User: The target is an ESX-1 secretion-associated protein from Segniliparus.
Target sequence: MQPAEVRRIGSELQGDGNQVGRIETDVITAGNLLVSALSGTPAASSAQGFATGTAQLGESMNKYHDYLVAFGQSLISAAASYEKIDEHHGRAFASVENKIDQADAPFRGFQG
Starting minibinder sequence: MEEILKSFLGFKDIVKSIIENSDDDEVLKKLAKAINGEDDDDDDDEEQKKAAKKIIRMLDSSEDSLDSLFDKLHQ

Folding the sequences together gives this model.
Amino acid sequence: MQPAEVRRIGSELQGDGNQVGRIETDVITAGNLLVSALSGTPAASSAQGFATGTAQLGESMNKYHDYLVAFGQSLISAAASYEKIDEHHGRAFASVENKIDQADAPFRGFQG
Amino acid sequence: MEEILKSFLGFKDIVKSIIENSDDDEVLKKLAKAINGEDDDDDDDEEQKKAAKKIIRMLDSSEDSLDSLFDKLHQ
């Protein structure tokens, strides 16, 4: 898999992770609104179980958000390292080619 | 991720059930107040139902996003 492809996947995963975070916010917002609306009604005791479930889902989504962002960042860092290594190999090959050409150049272009 | 999607769908179903089974105006009125952050209450029941529908639409949109993420990441 090429470094540019790895970087693209990493960036996509970071975006995906951030999207999970926004969905988590929606869950918490909806859950808090309903708990508040149920307060002072006959269903208030049922609201505690719902609030607990809301918090548990929010926590699970937050952990997944963090996982995706961290994994995406790791891929981006890996891609950057591979691209740096490829640039050094390219420079090394060009340097070797230049030295070979310089060794050949006196035979082709100069009589000396 | 599949377990998160299942839990979200269960959460959304519970939210819908609470809203739909709240025949009294008290829950819907409190929801509208909480969403708008105002004591200036509308006499219009349509505005109270509109506020509750905003929550459901928000969760429907979140479900679509989560489904898309599940499909993308499952590949």

Reply: All structures and binding effects here are computed estimates that only experiments could confirm.

User: Would editing the binder with V to Y at position 15, K to Y at 30 and K to N at 72 hurt its grip?

Reply: No, predicted binding holds steady, and the starting design remains the incumbent. Y15 keeps valine's contacts with target L34 and F50 and adds a hydrogen bond to the backbone of target A30. However, Y30 gives up a hydrogen bond to target S39's backbone, and neutral N72 loses the salt bridge to target D16. Gains and losses may cancel.

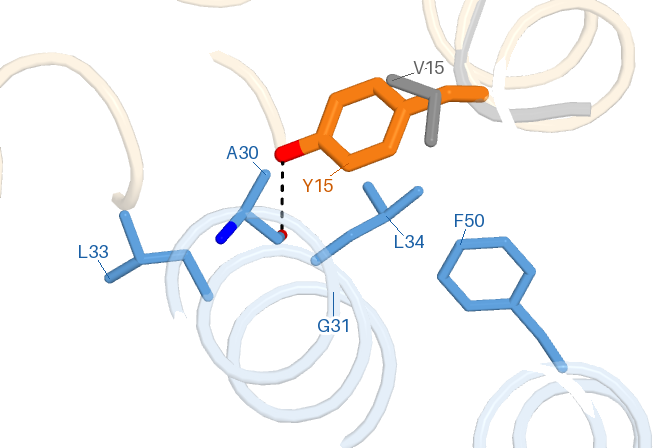
V to Y at position 15 near target A30, L34 and F50, with the old side chain gray, the new orange and target residues blue. Dashes in these pictures mark polar contacts in a single prediction; some don't hold up in repeat predictions, and the text doesn't count them.

User: What is the net effect of V to A at position 27 and M to L at 58?

Reply: A predicted net loss, so the incumbent stays. Either residue at binder position 27 only grazes target A37, L38 and T41. In helix 3, M58 reaches target D26 and A30, whereas the shorter, branched leucine reaches only D26, which may explain the drop.

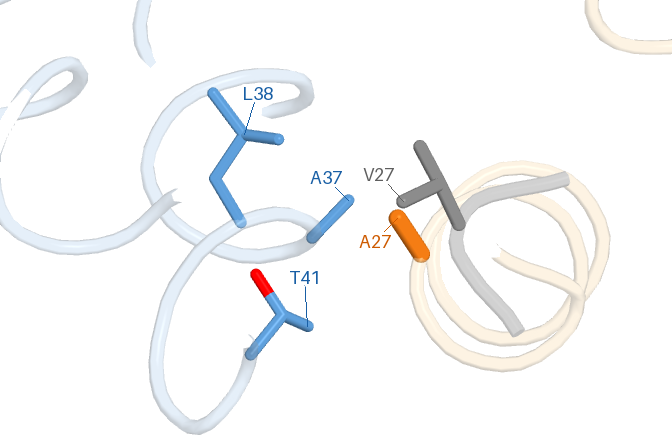
V to A at position 27, beside target A37, L38 and T41.

User: Would L to K at position 5, F to Q at 11 and V to A at 15 be a gain or a loss?

Reply: A large predicted loss. In helix 1, binder F11 lies against target V27, A30, G31, F50, T54 and L57. Glutamine hydrogen-bonds to F50's backbone but abandons most of that largely nonpolar patch, making it the likeliest culprit. Binder A15 also loses target L34, while position 5 makes no lasting contact either way.

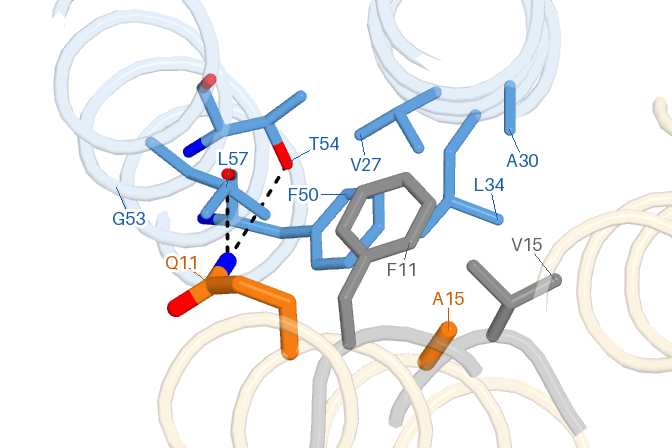
F to Q at position 11 and V to A at 15, with target V27, L34, F50 and L57.

User: Could L to K at position 59 and L to E at 69 give a tighter hold?

Reply: No, the predicted hold is far looser, and the mutant cannot be placed reliably. In the incumbent, L59 rests on target A30, and L69 on target D16 and Q19. Both edits replace nonpolar contacts with charges, and glutamate near D16 could be repelled.

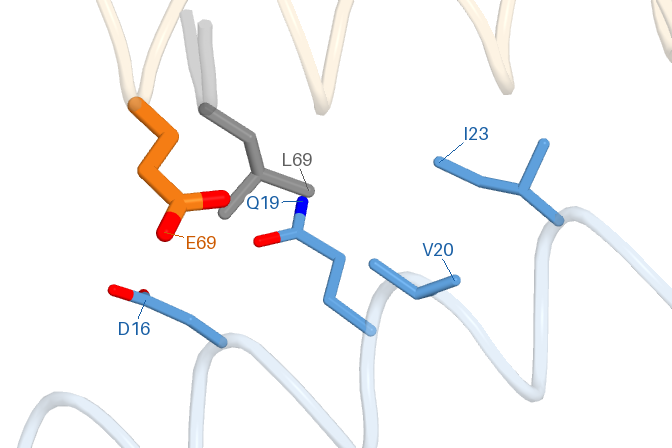
L to E at position 69, laid onto the incumbent's pose near target D16 and Q19.

User: Would I to F at position 55, S to T at 62 and L to V at 73 hurt the grip?

Reply: Yes, predicted binding weakens greatly. In the incumbent's helix 3, I55 skims target A30, L33 and L34, S62 hydrogen-bonds to target D26, and L73 touches target Y64. Threonine and valine suit helices poorly, but the mutant's placement is too uncertain to identify a cause.

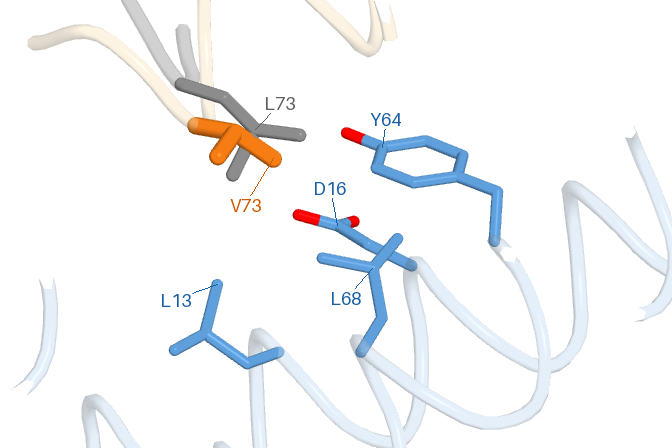
L to V at position 73, with target L13, D16, Y64 and L68.

User: What is the net effect of S to D at position 7 and F to W at 8?

Reply: A large predicted loss, with no trustworthy bound arrangement. Binder F8 nestles against target I23, V27 and L57, where tryptophan may be too bulky. Aspartate at 7 could also be unwelcome beside the nonpolar L57.

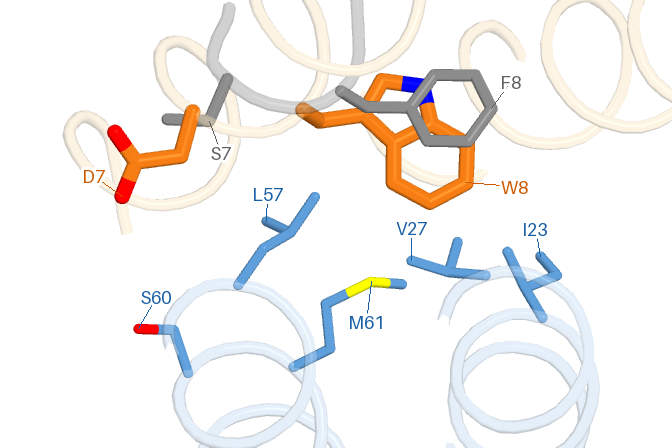
F to W at position 8 and S to D at 7, near target I23, V27 and L57.

User: Are K to N at position 30 and L to F at 73 a gain or a loss?

Reply: A predicted gain, and this mutant becomes the incumbent. Binder L73 touches only target Y64, while the broader phenylalanine also reaches L13, D16 and L68, apparently filling out that site. In helix 2, N30 hydrogen-bonds to the backbone of target A37 instead of S39. Either edit could contribute.

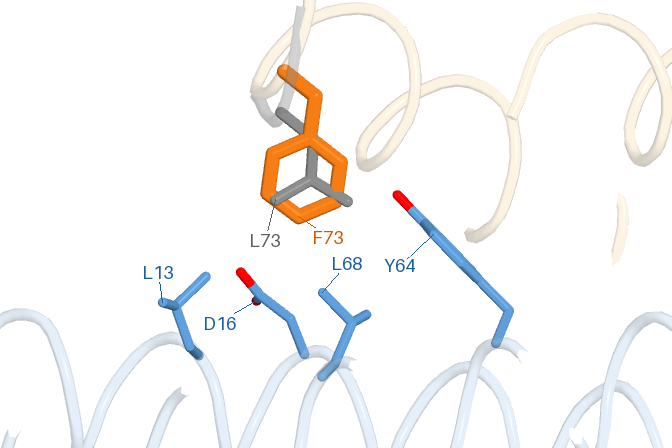
L to F at position 73, among target L13, D16, Y64 and L68.

User: Could I to L at position 4, F to W at 11 and A to L at 34 tighten the hold?

Reply: Yes, a tighter hold is predicted, and all are carried forward. Binder W11 loses target A30 and G31 but keeps V27, F50, T54 and L57, and its ring NH allows a hydrogen bond to T54. Binder L34 settles against target L33, S36 and A37, a surface alanine hardly reaches. Binder L4 retains target S60, M61 and Y64. The new bond and fuller packing may both help.

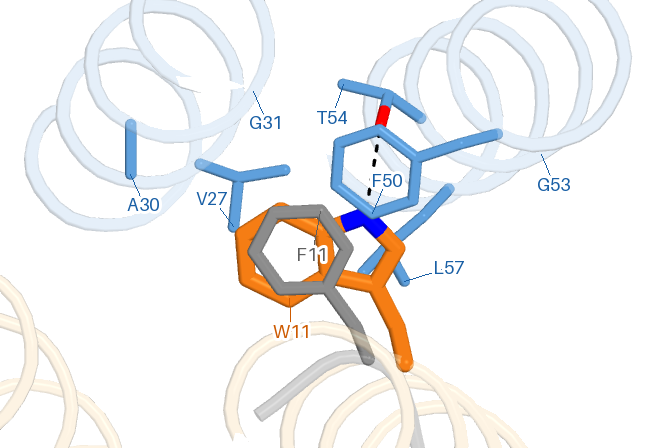
F to W at position 11, with target V27, F50, T54 and L57.

User: Would W to T at position 11, V to L at 27 and M to R at 58 hurt the grip?

Reply: Yes, the prediction is far weaker binding, without a dependable pose. Threonine is too small to cover W11's patch, and that fits the glutamine result in suggesting a need for a large ring. Disturbing binder V27's contacts with target L38 and T41, or M58's with target D26 and A30, could add to the loss.

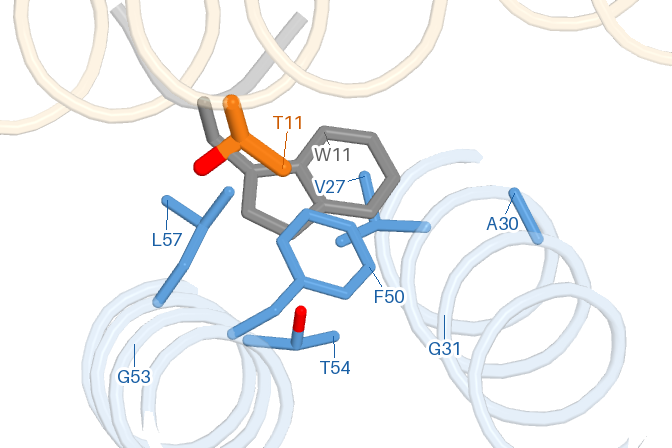
W to T at position 11, with target V27, F50, T54 and L57.

User: What is the net effect of E to D at position 26 and L to A at 69?

Reply: A large predicted net loss. Binder position 26 touches target T41 either way, but A69 falls short of target D16 and Q19, and nearby binder K72 loses a salt bridge to target E12. Removing leucine's bulk probably loosens this end of helix 3.

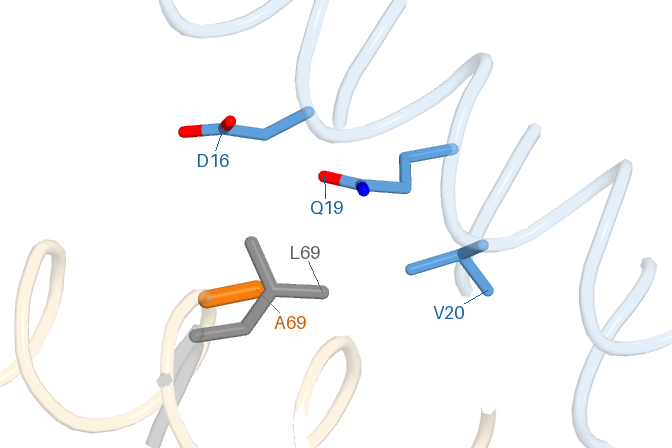
L to A at position 69, near target D16, Q19 and V20.

User: Would E to S at position 2, I to S at 14 and V to A at 15 be a gain or a loss?

Reply: A predicted gain, giving a new incumbent. Binder S14 and A15 still touch target F50. A15 loses target L34, which binder I19 now meets, and position 2 stays off the interface. Smaller side chains may let helix 1 settle differently, though the contacts offer no clear explanation. Alanine at 15 also appears in an earlier, much weaker mutant, which strengthens suspicion of the glutamine there.

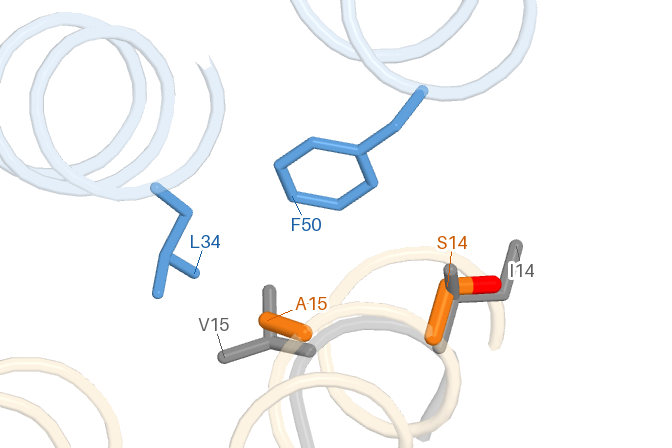
V to A at position 15 and I to S at 14, beside target L34 and F50.

User: Could S to M at position 7, I to L at 19 and S to H at 22 give a tighter hold?

Reply: No, the predicted hold stays similar, so the incumbent stands. Binder M7 lies against target L57 and S60, where serine only brushes L57. L19 keeps target L34, and loop residue H22 finds no regular partner.

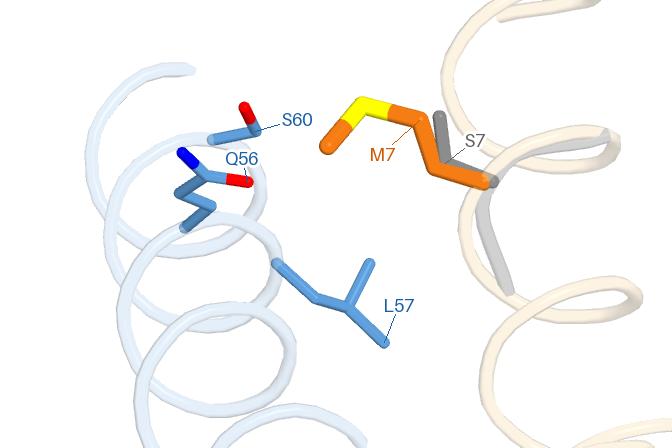
S to M at position 7, near target Q56, L57 and S60.

User: Would S to M at position 7 with D to E at 45 hurt the grip?

Reply: No, binding is expected to hold steady, and neither edit is kept. Binder M7 again meets target L57 and S60, while position 45 stays out of contact. Extra packing at 7 seems to add little.

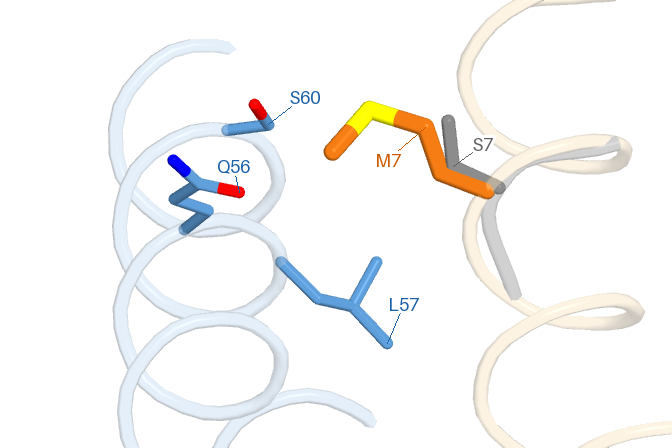
S to M at position 7, with target Q56, L57 and S60.

User: What is the net effect of L to I at position 31 and L to R at 69?

Reply: A large net loss is predicted. Binder I31 retains target L33, L34 and A37, although binder V27 loses target A37 and L38. R69 forms a salt bridge with target D16 but loses Q19, and binder K72 no longer rests against D16. Glutamate, alanine and arginine at 69 all accompany large losses, suggesting leucine's nonpolar bulk matters, though none is tested alone.

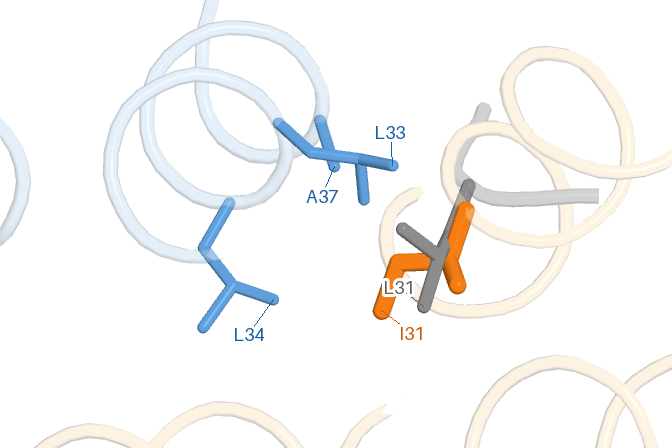
L to I at position 31, against target L33, L34 and A37.

User: Are S to H at position 22, S to A at 62 and F to V at 70 a gain or a loss?

Reply: Neither, by prediction, and the incumbent remains. Binder A62 loses the hydrogen bond to target D26 and most of its contact with I23, so that bond appears dispensable. Binder positions 22 and 70 have no consistent partners before or after.

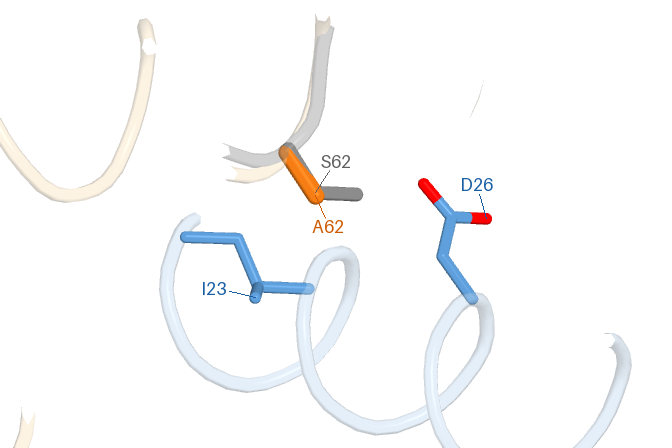
S to A at position 62, near target I23 and D26.

User: Could I to V at position 18 and L to F at 34 tighten the hold?

Reply: No, the modelled hold is looser. Binder V18 keeps target L38 but trades target F50 for L34. Binder F34 meets the same target L33, S36 and A37 as leucine. Lost reach to F50 or an awkward ring fit could be responsible.

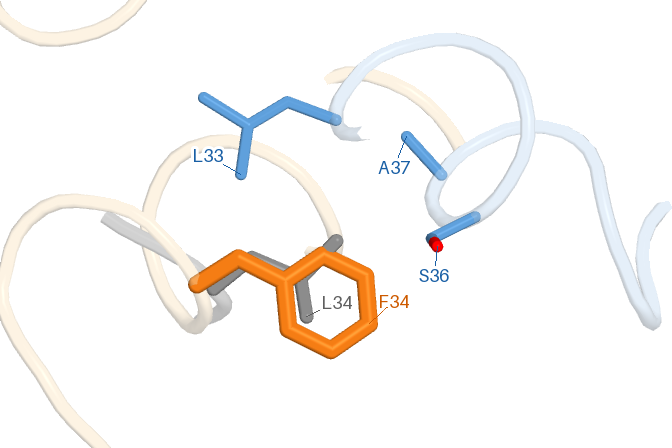
L to F at position 34, beside target L33, S36 and A37.

User: Would M to K at position 1 and F to I at 73 hurt the grip?

Reply: Yes, predicted binding weakens. Binder K1 loses methionine's contact with target Y64. I73 only skims Y64, giving up the ring's contacts with target L13, D16 and L68. Binder F70 now reaches Y64, apparently without making up the difference.

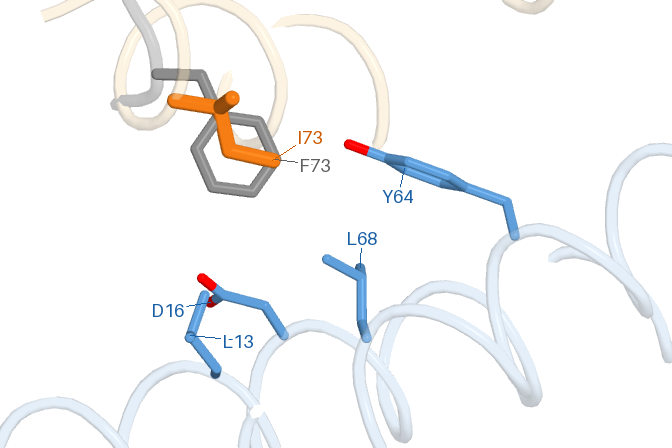
F to I at position 73, with target L13, D16, Y64 and L68.

User: What is the net effect of S to H at position 22, D to S at 39 and I to L at 55?

Reply: No net effect is predicted, so nothing carries forward. Binder H22 now touches target A43, L55 adds target L34 to its A30 contact, and loop position 39 remains uninvolved. The added contacts seem to bring little.

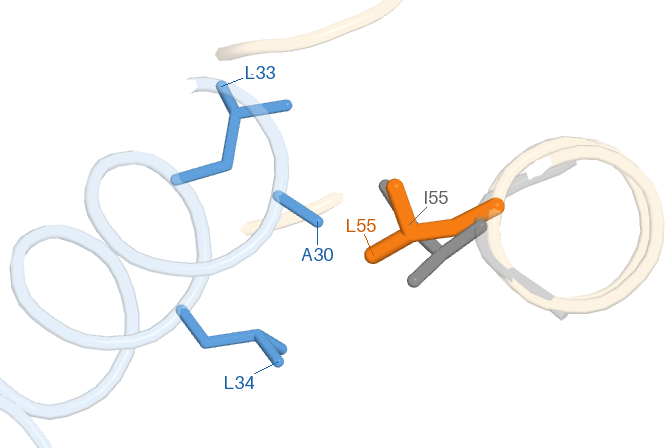
I to L at position 55, near target A30, L33 and L34.

User: Would S to M at position 7, I to L at 55 and M to I at 58 be a gain or a loss?

Reply: A predicted loss. Binder M7 reaches target Q56, L57 and S60, and L55 again adds target L34. I58 keeps target D26, but binder S62 slips off target I23. Since the edits at 7 and 55 appear in neutral mutants, suspicion falls on isoleucine, which may fit worse than flexible methionine.

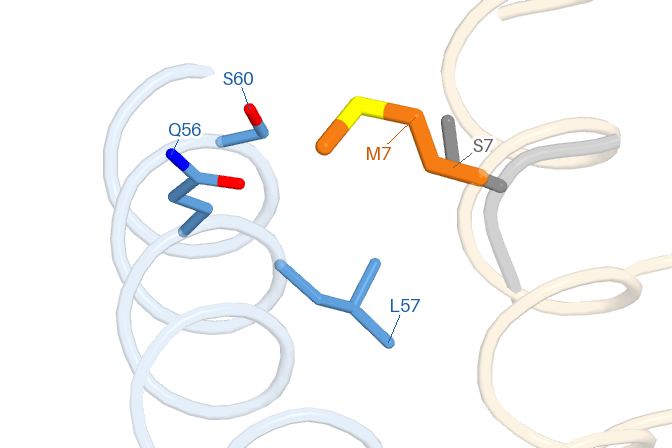
S to M at position 7, alongside target Q56, L57 and S60.

User: Which design is best overall?

Reply: The incumbent, carrying S2, L4, W11, S14, A15, N30, L34 and F73. It has a confidently modelled interface and is predicted to bind far better than the start.
Final sequence: MSELLKSFLGWKDSAKSIIENSDDDEVLKNLAKLINGEDDDDDDDEEQKKAAKKIIRMLDSSEDSLDSLFDKFHQ

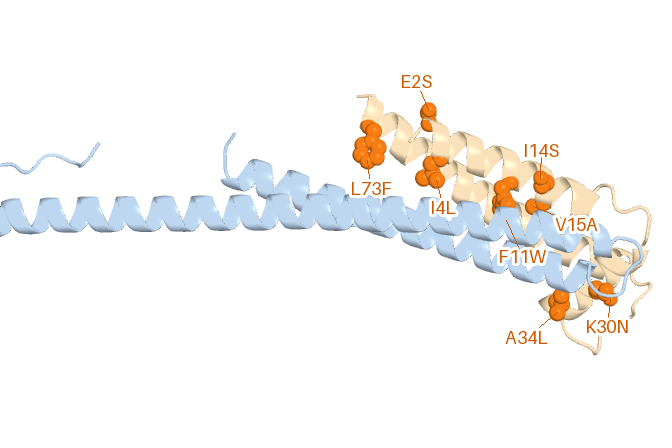
The final complex, with the target pale blue, the binder pale orange and side chains that differ from the start as orange spheres.

User: What does this target want from a binder?

Reply: The predictions favor broad nonpolar packing, though combined edits make individual roles inferences. On binder helix 1, they favor leucine at 4 against target M61 and Y64, phenylalanine at 8 against target V27 and L57, and a large aromatic at 11, with tryptophan covering target F50 and hydrogen-bonding to T54. Small residues suffice at 14 and 15, with isoleucine at 18 reaching target L38 and F50.

On helix 2, they favor asparagine at 30 for target A37's backbone and leucines at 31 and 34 against target L33 and A37. On helix 3, they favor methionine at 58 by target D26, leucine at 69 along target D16 and Q19, and phenylalanine at 73 against target L13 and L68, with K72 pairing with target E12 and D16.

They disfavor smaller polar residues at 11, charges or alanine at 69, valine or isoleucine at 73, replacing M58, and possibly tryptophan at 8. Extra contacts from binder positions 7, 22 and 55 bring no predicted benefit.